Researcher: The target is antibiotic biosynthesis monooxygenase from Nocardiopsis: MAAETTTQRFAYVLTLQFPMGGMNHFISEATGILDVPTGHSRHVVYQEIRQSMINQAHRQGPAGPPSTIFFDLAPDTL

The starting antibody Fv, with heavy (HC) and light (LC) chains each numbered sequentially, is: VH: QVQLVQSGAEVKKPGASVKVSCKASGYYLETYNLNWVRQATGQGLEWMGGMDPDDGVTGYAQKFQGRVTMTTNTAISTAYMELSSLRSEDTAVYYCVRVQYEPEGRRLSLSADPWGQGTLVTVSS VL: QSVLTQPPSASGTPGQRVTISCSGSSSNIGGHSVSWYQQLPGTAPKLLIYSNNKRPSGVPDRFSGSKSGTSASLAIGGLQSEDEADYYCAAEDSSSPAYEVFGGGTRLTVL

A model of the two together, with the target as the first chain:
């Protein structure tokens, strides 16, 4: 059995605030489980999650750069 | 509706530099990573480097380290790739591409969409 | 040369189903999603398939992708003359995160 893919499982929460036209904003939150390759930094994972949320928001029209409200990434163990 | 529009073709001599622009419309340039890919005539695609406009971090392929600089001006929604010390083998079409991520199971899936129309750079003596 | 291996050419007649293979390794296709790009003559590549088997809006459902182990496949059903193009597979590689490595490309001829 090869140890070719070594990953560690993490649970995450990322909450972003997107500007809308005028004075409006909306809050978007993603939660889930990721199998993160060994050696990936917390920052890289944050950026990947953030960019996926931007891409999903963009489906409703251009979304401006969001502010990060909350980010947690921790091993999926107690 | 999302587009990347690049500057026009260039002819350069060996040893010169070229700066290709890439103007984004239909989205905010600073919200997605942008990569640069080139293709010599009749050849495949070759990644050159990319930039995260959120924090300004760049990553260049080792082959181009020291010769390439990628920058943005978000006020005019434009990214730039500058390649210096040009050689004849740098003759190629240069593309800017937007990087996007999507969830796929317990991973985040990467792809490039859209591509700019390409900029032919010809290096000849 | 290319990190991902594709046959250099493929061919079919209108109405046929054509399959283009893409072979990689555990560090790329084995652990990451596959994308496919179509490059019509004289044009820029266009995203055809992402996340192994998903189509962007506007791509006909006769284009389909699959992945198994360290290999991927693009299938084109109901082949049409406008499908004549170069096709590239791509995947992230664990040694170079945040960008895709490409196959060498397959030139599809519609006879």
């Amino acid at each position: 059995m090869a140890a070719e893919t070594t990953t560690q499982r993490f649970a995450y929460v990322l909450t972003l605030q997107f500007p809308m036209g005028g004075m409006n904003h909306f809050i978007s939150e993603a939660t889930g489980i990721l199998d993160v390759p060994t050696g990936h930094s917390r920052h890289v994972v944050y950026q990947e999650i953030r960019q996926s949320m931007i891409n999903q928001a963009h489906r409703q029209g251009p979304a401006g750069p969001p502010s990060t409200i909350f980010f947690d990434l921790a091993p999926d163990t107690l | 509706q999302v587009q990347l529009v690049q500057s026009g073709a260039e002819v350069k001599k060996p040893g010169a530099s070229v700066k290709v622009s890439c103007k984004a419309s239909g989205y905010y340039l600073e919200t997605y990573n942008l990569n640069w890919v080139r293709q010599a005539t009749g050849q495949g695609l070759e990644w050159m480097g990319g930039m995260d406009p959120d924090d300004g971090v760049t990553g260049y392929a080792q082959k181009f380290q020291g010769r390439v600089t990628m920058t943005t001006n978000t006020a005019i929604s434009t990214a730039y790739m500058e390649l210096s010390s040009l050689r004849s083998e740098d003759t190629a079409v240069y593309y800017c591409v937007r990087v996007q991520y999507e969830p796929e199971g317990r991973r985040l899936s990467l792809s490039a969409d859209p591509w700019g129309q390409g900029t032919l750079v010809t290096v000849s003596s | 040369q290319s990190v991902l291996t594709q046959p250099p050419s493929a061919s079919g007649t209108p109405g046929q189903r054509v399959t283009i293979s893409c072979s990689g390794s555990s560090s790329n296709i084995g652990g990451h999603s596959v994308s496919w790009y179509q490059q019509l003559p004289g044009t820029a590549p266009k995203l055809l398939i992402y996340s192994n088997n998903k189509r962007p809006s506007g791509v006909p459902d006769r284009f389909s992708g699959s992945k198994s182990g360290t290999s991927a496949s693009l299938a084109i059903g109901g082949l049409q003359s406008e499908d004549e193009a170069d096709y590239y597979c791509a995947a992230e590689d664990s040694s170079s995160p945040a960008y895709e490595v490409f196959g060498g490309g397959t030139r599809l001829t519609v006879l």

Modeller: The structures and binding effects here are model predictions, so experiments might show something different.

Researcher: What do HC Y101F and LC E92R do?

Modeller: They are predicted to improve binding, and this mutant becomes the working design. LC E92, in CDR-L3, sits near target E48, and arginine turns that like-charge pairing into a salt bridge. In CDR-H3, HC F101 keeps the tyrosine's packing against target E48, Q51 and S52. The charge reversal seems the likelier cause, though neither mutation is tested alone.

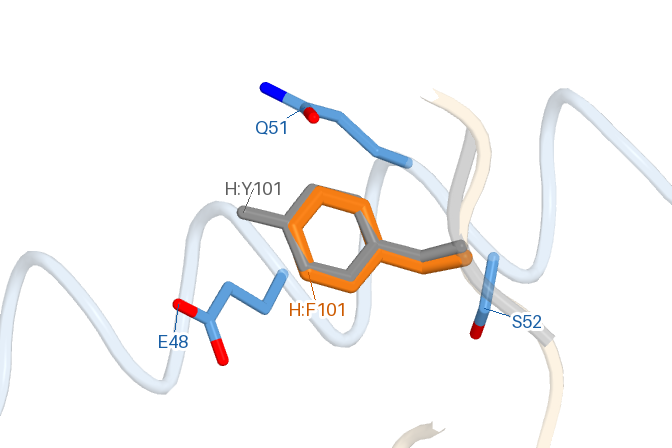
HC Y101F beside target E48, Q51 and S52, with the old side chain gray, the new one orange and target residues blue. These views use one predicted model apiece and draw its polar contacts as dashes; the description keeps to bonds found in a majority of the models.

Researcher: What about HC G26T and T31V with LC R92N?

Modeller: This mutant is expected to be a much weaker binder than the working design. Asparagine gives up the salt bridge to target E48, plausibly a major cost. In CDR-H1, HC V31 still lies against target I54 and P65, but HC T26 finds no lasting contact, and HC Y32 lets go of target N55.

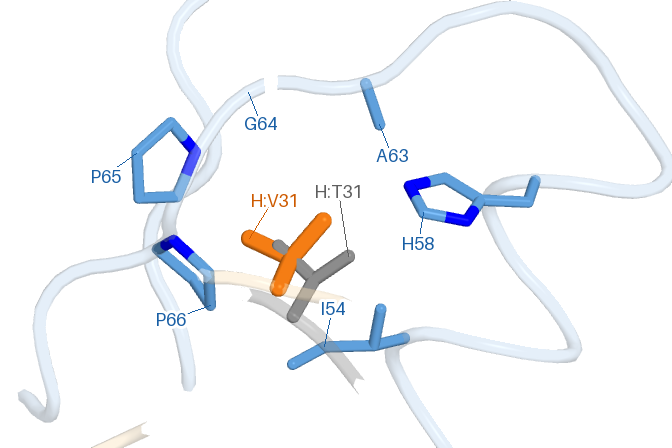
HC T31V with target I54, H58, G64 and P65.

Researcher: How do HC Y32F, D55A, F101S and R106K fare?

Modeller: They are predicted to destabilize the complex severely. Without its hydroxyl, HC F32 loses the hydrogen bond to target N55, and HC A55 loses one to target Q47. HC S101 no longer packs against target Q51, while HC K106 keeps the backbone hydrogen bond to target D35 but not the salt bridge. Any of these losses could contribute.

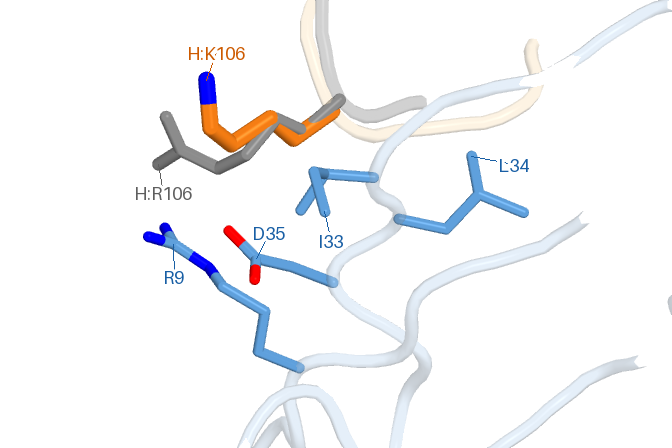
HC R106K with target R9, I33, L34 and D35.

Researcher: And HC P103I and R106N with LC P97I?

Modeller: Predicted binding is about the same, so the working design stays. HC I103 gains packing against target Y12 and S52. HC N106 removes a positive charge near target R9 but sacrifices some packing and the salt bridge to target D35, and LC I97 loses target H40. Gains and losses may cancel.

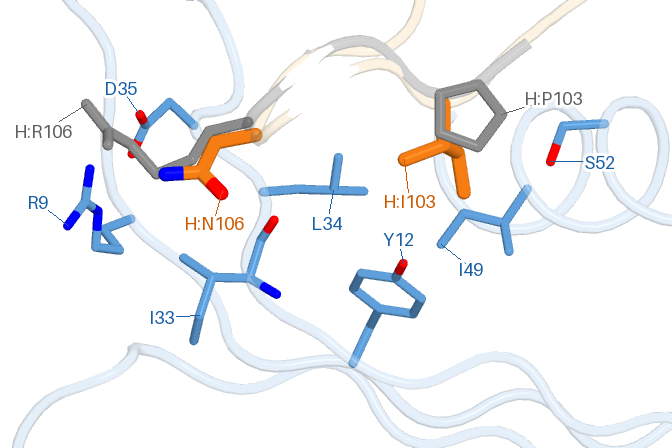
HC R106N and P103I with target R9, Y12, I33, D35 and S52.

Researcher: What happens with HC T31N and V57E?

Modeller: The complex is expected to be about as stable as before, and neither mutation is kept. HC N31 preserves the threonine's packing against target I54 and P65, trading contact with target G64 for a hydrogen bond to the backbone of target A63. HC position 57, in CDR-H2, has no persistent contact with either side chain.

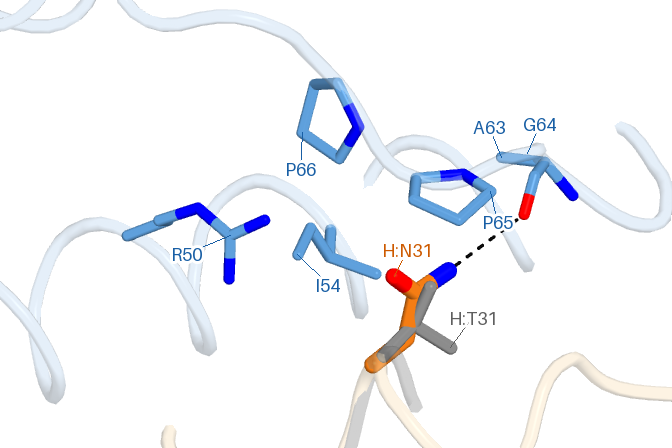
HC T31N with target I54, A63, G64 and P65.

Researcher: What is the effect of HC D52T and F101H with LC R92D?

Modeller: They are predicted to impair binding greatly. Aspartate puts a negative charge back beside target E48, probably replacing attraction with repulsion. HC T52 rests against target Q47 where aspartate forms a hydrogen bond, and HC H101 swaps packing against target Q51 for a hydrogen bond.

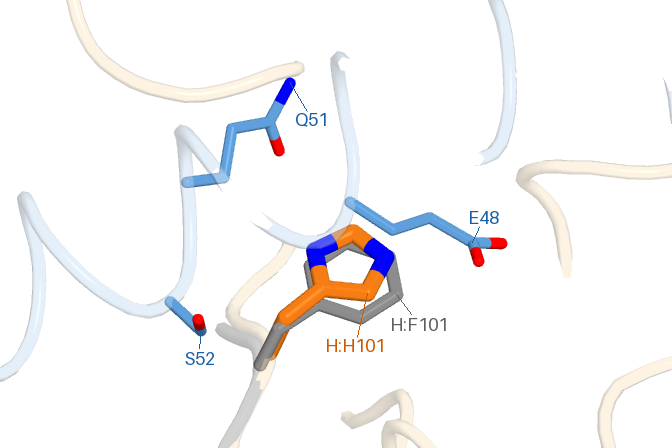
HC F101H with target E48, Q51 and S52.

Researcher: How about HC Y27E, Y32R, N33R and Q100G?

Modeller: A far weaker binder is expected. The mutant cannot be placed reliably on the target, so its contacts are unknown. In the working design, HC Y32 and N33 hydrogen-bond to target N55 and Q51, respectively. Two long, adjacent arginines may fit poorly against that helix, but this is conjecture.

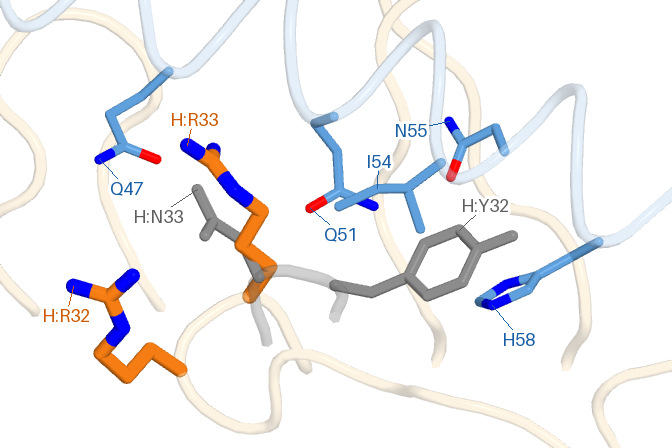
HC N33R and Y32R with target Q51, I54 and N55.

Researcher: What do HC T31F and R106M give?

Modeller: The pair is predicted to destabilize the complex strongly. HC F31 reaches further, adding target H58 and P66, but its neighbours HC Y28 and E30 lose contacts along the target's P62 to P65 loop, which suggests crowding. Uncharged HC M106 also loses the salt bridge to target D35 and the packing against target L34.

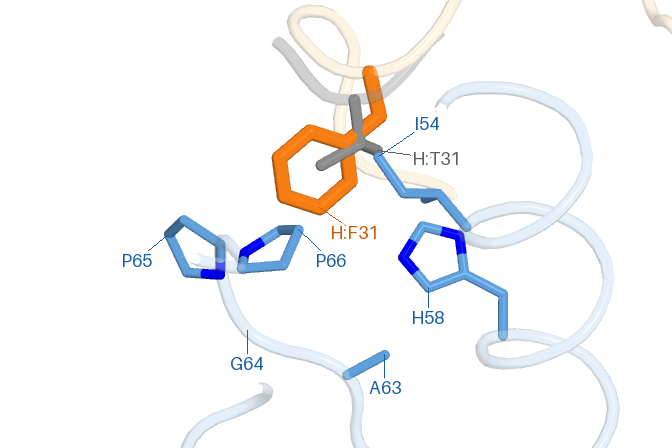
HC T31F with target I54, H58, P65 and P66.

Researcher: And HC Y27F with LC S26Y, R92S and S94Q?

Modeller: Binding is predicted to be badly impaired. HC F27 settles against target H58 and LC Y26 against target E4, while LC Q94 only grazes the target. LC S92, however, loses the salt bridge to target E48, and the added packing apparently cannot make up for it.

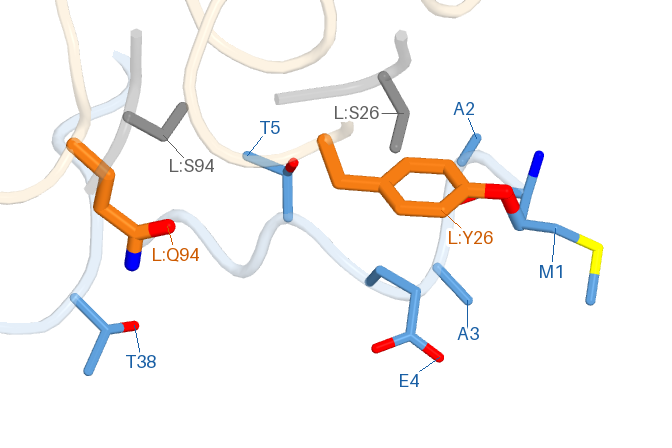
LC S26Y and S94Q with target A3, E4, T5 and T38.

Researcher: What comes of HC Y32K and N33D with LC P97K?

Modeller: This is expected to be a much weaker binder. The antibody shifts on the target, with HC K32 lying against target Q47 instead of I54 and N55. HC D33 loses the hydrogen bond to target Q51, and LC K97 leaves target H40. The original CDR-H1 pair may help position the antibody on the helix.

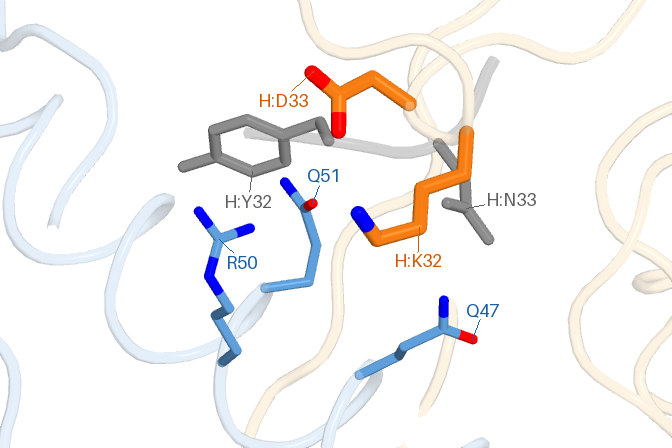
HC Y32K and N33D with target Q47, R50 and Q51, the old binder overlaid on the new pose.

Researcher: How do HC R106H and L108I with LC H32Y fare?

Modeller: They are predicted to stabilize the complex, and all three join the working design. HC H106 hydrogen-bonds to target R9, where arginine brings a like charge. It keeps the backbone bond to target D35, though not the salt bridge. HC I108 retains target L34 and E48 but loses I49, and LC position 32 makes no consistent contact either way. Relief of repulsion may help, but its share is not isolated.

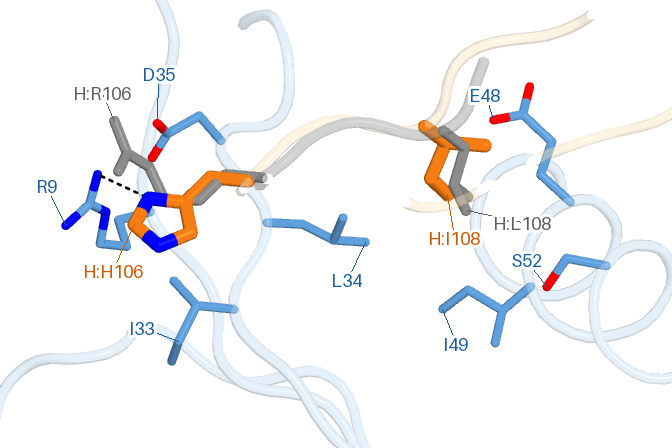
HC R106H and L108I with target R9, L34, D35 and E48.

Researcher: What about HC T31R and Y32Q?

Modeller: They are predicted to impair binding sharply. Both positions lose their hold on the target, including their packing against its I54. The antibody shifts, and HC N33 loses its hydrogen bonds to target Q51. Long, flexible polar side chains seem poor substitutes for a compact residue and an aromatic ring here.

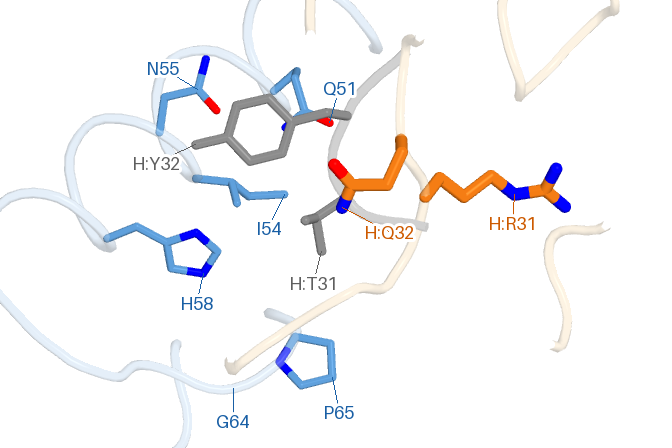
HC T31R and Y32Q with target Q51, I54, N55 and P65.

Researcher: And HC Y28G with F101T?

Modeller: That mutant is expected to be a weaker binder. Glycine removes the ring lying against target A63, G64 and P65. HC T101 gains hydrogen bonds to the target helix but stops packing against its Q51 and S52. The new polar contacts apparently do not repay the loss of two aromatic surfaces.

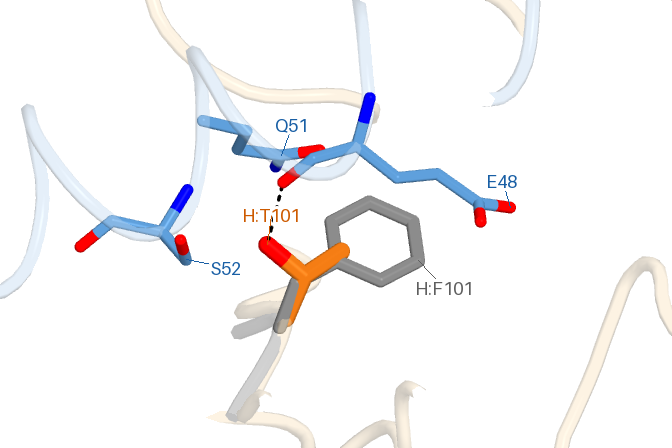
HC F101T with target E48, Q51 and S52.

Researcher: What happens with HC D54K, V57E and P103I plus LC E100M?

Modeller: Binding is predicted to improve, so the working design takes all four. HC I103 extends the proline's contact with target S52 to Y12 and I49, and adds a backbone hydrogen bond to target S52. HC K54 packs against target R50 despite their like charges, while HC E57 and LC M100 have no settled contacts. The hydrophobic packing is a plausible contributor, but HC P103I also appears in an earlier neutral mutant, so context seems to matter.

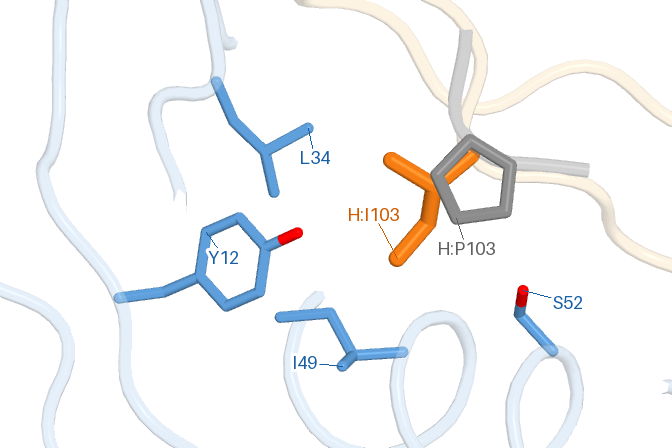
HC P103I with target Y12, L34, I49 and S52.

Researcher: What do LC S27A and Y50S do?

Modeller: They are predicted to destabilize the complex greatly. LC Y50, a framework residue, lies against target R59, and serine loses that contact. HC Y32 also loses target H58. LC position 27 merely brushes target T5 before and after, so the missing ring is the likelier cause.

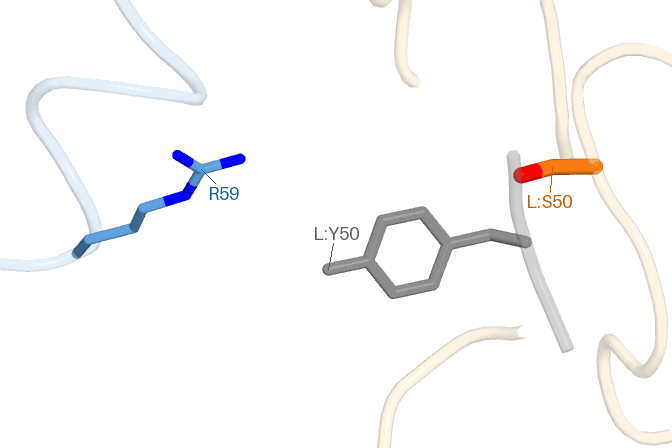
LC Y50S with target R59.

Researcher: How about HC D52H and R107W?

Modeller: A much weaker binder is expected. Tryptophan still rests against target D35 but lacks the arginine's hydrogen bond to its backbone. HC position 52 remains marginal, near target Q47. Elsewhere, HC Y32 and N33 each lose a hydrogen bond, so the damage may extend beyond the mutated sites.

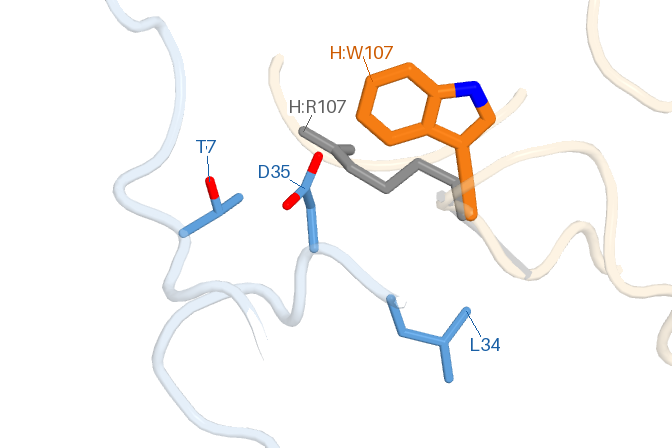
HC R107W with target T7, L34 and D35.

Researcher: And HC K54A, V99P, E102Q and H106N?

Modeller: Together they are predicted to impair binding. Neutral HC Q102 loses the salt bridge to target R59 and the hydrogen bond to target N55. HC N106 keeps its backbone bond but loses target R9, and HC A54 no longer reaches target R50. HC position 99 has no regular contact in either form.

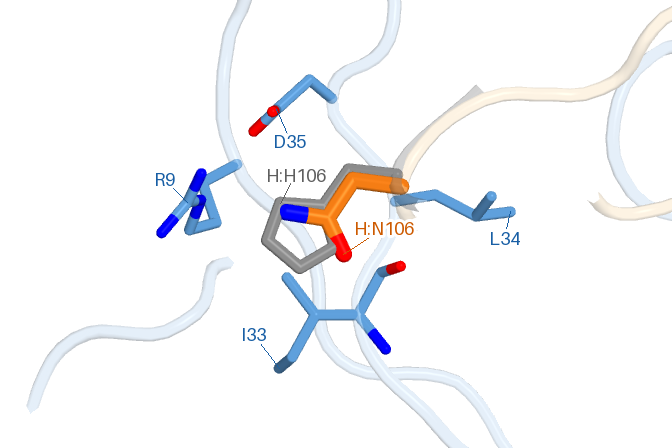
HC H106N with target R9, I33, L34 and D35.

Researcher: What is the effect of HC K54Y with LC P97D?

Modeller: The complex is predicted to be destabilized. Tyrosine keeps the packing against target R50 without the like charge, but LC D97 loses target H40, and HC Y32 loses target H58. Those losses may outweigh any electrostatic relief.

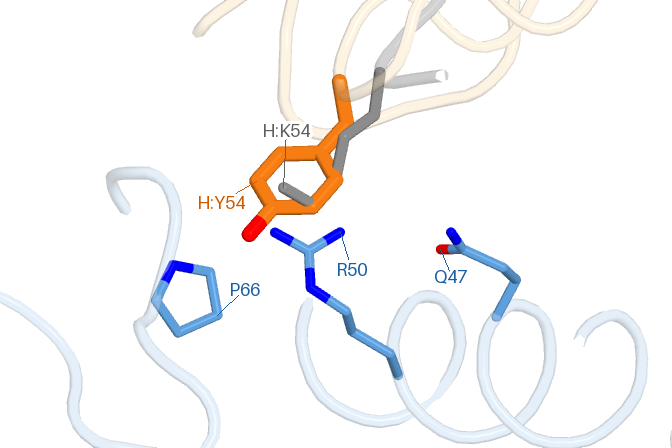
HC K54Y with target Q47, R50 and P66.

Researcher: Which design is best overall?

Modeller: The working design carrying HC D54K, V57E, Y101F, P103I, R106H and L108I with LC H32Y, E92R and E100M. It is expected to be a far stronger binder than the starting antibody, and its interface is predicted with confidence.

Its sequence is: VH: QVQLVQSGAEVKKPGASVKVSCKASGYYLETYNLNWVRQATGQGLEWMGGMDPKDGETGYAQKFQGRVTMTTNTAISTAYMELSSLRSEDTAVYYCVRVQFEIEGHRISLSADPWGQGTLVTVSS VL: QSVLTQPPSASGTPGQRVTISCSGSSSNIGGYSVSWYQQLPGTAPKLLIYSNNKRPSGVPDRFSGSKSGTSASLAIGGLQSEDEADYYCAARDSSSPAYMVFGGGTRLTVL

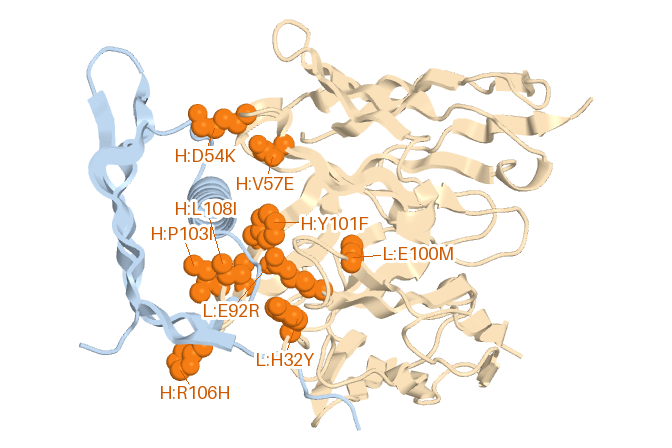
The whole final complex, with the target pale blue, the binder pale orange and side chains that differ from the start as orange spheres.

Researcher: What does this target want from a binder?

Modeller: The mutations come in groups, so individual preferences are inferences. Along the target helix, the predictions favor a positive charge at LC 92 opposite target E48, phenylalanine at HC 101, and a branched hydrophobic residue at HC 103 reaching target Y12 and I49. They favor keeping HC Y32 and N33 for hydrogen bonds to target N55 and Q51, and HC E102 and LC Y50 around target R59.

At the target's strands, they favor histidine at HC 106 beside target R9, with HC H106 and R107 both bonding to the backbone of target D35. Near target P65, they prefer a ring at HC 28 and a compact residue at HC 31.

They disfavor neutral or acidic residues at LC 92, bulky ones at HC 31, small or polar replacements for HC F101, and every substitute tried for HC Y32. Extra contacts seldom improve predicted binding when they come with the loss of these anchors.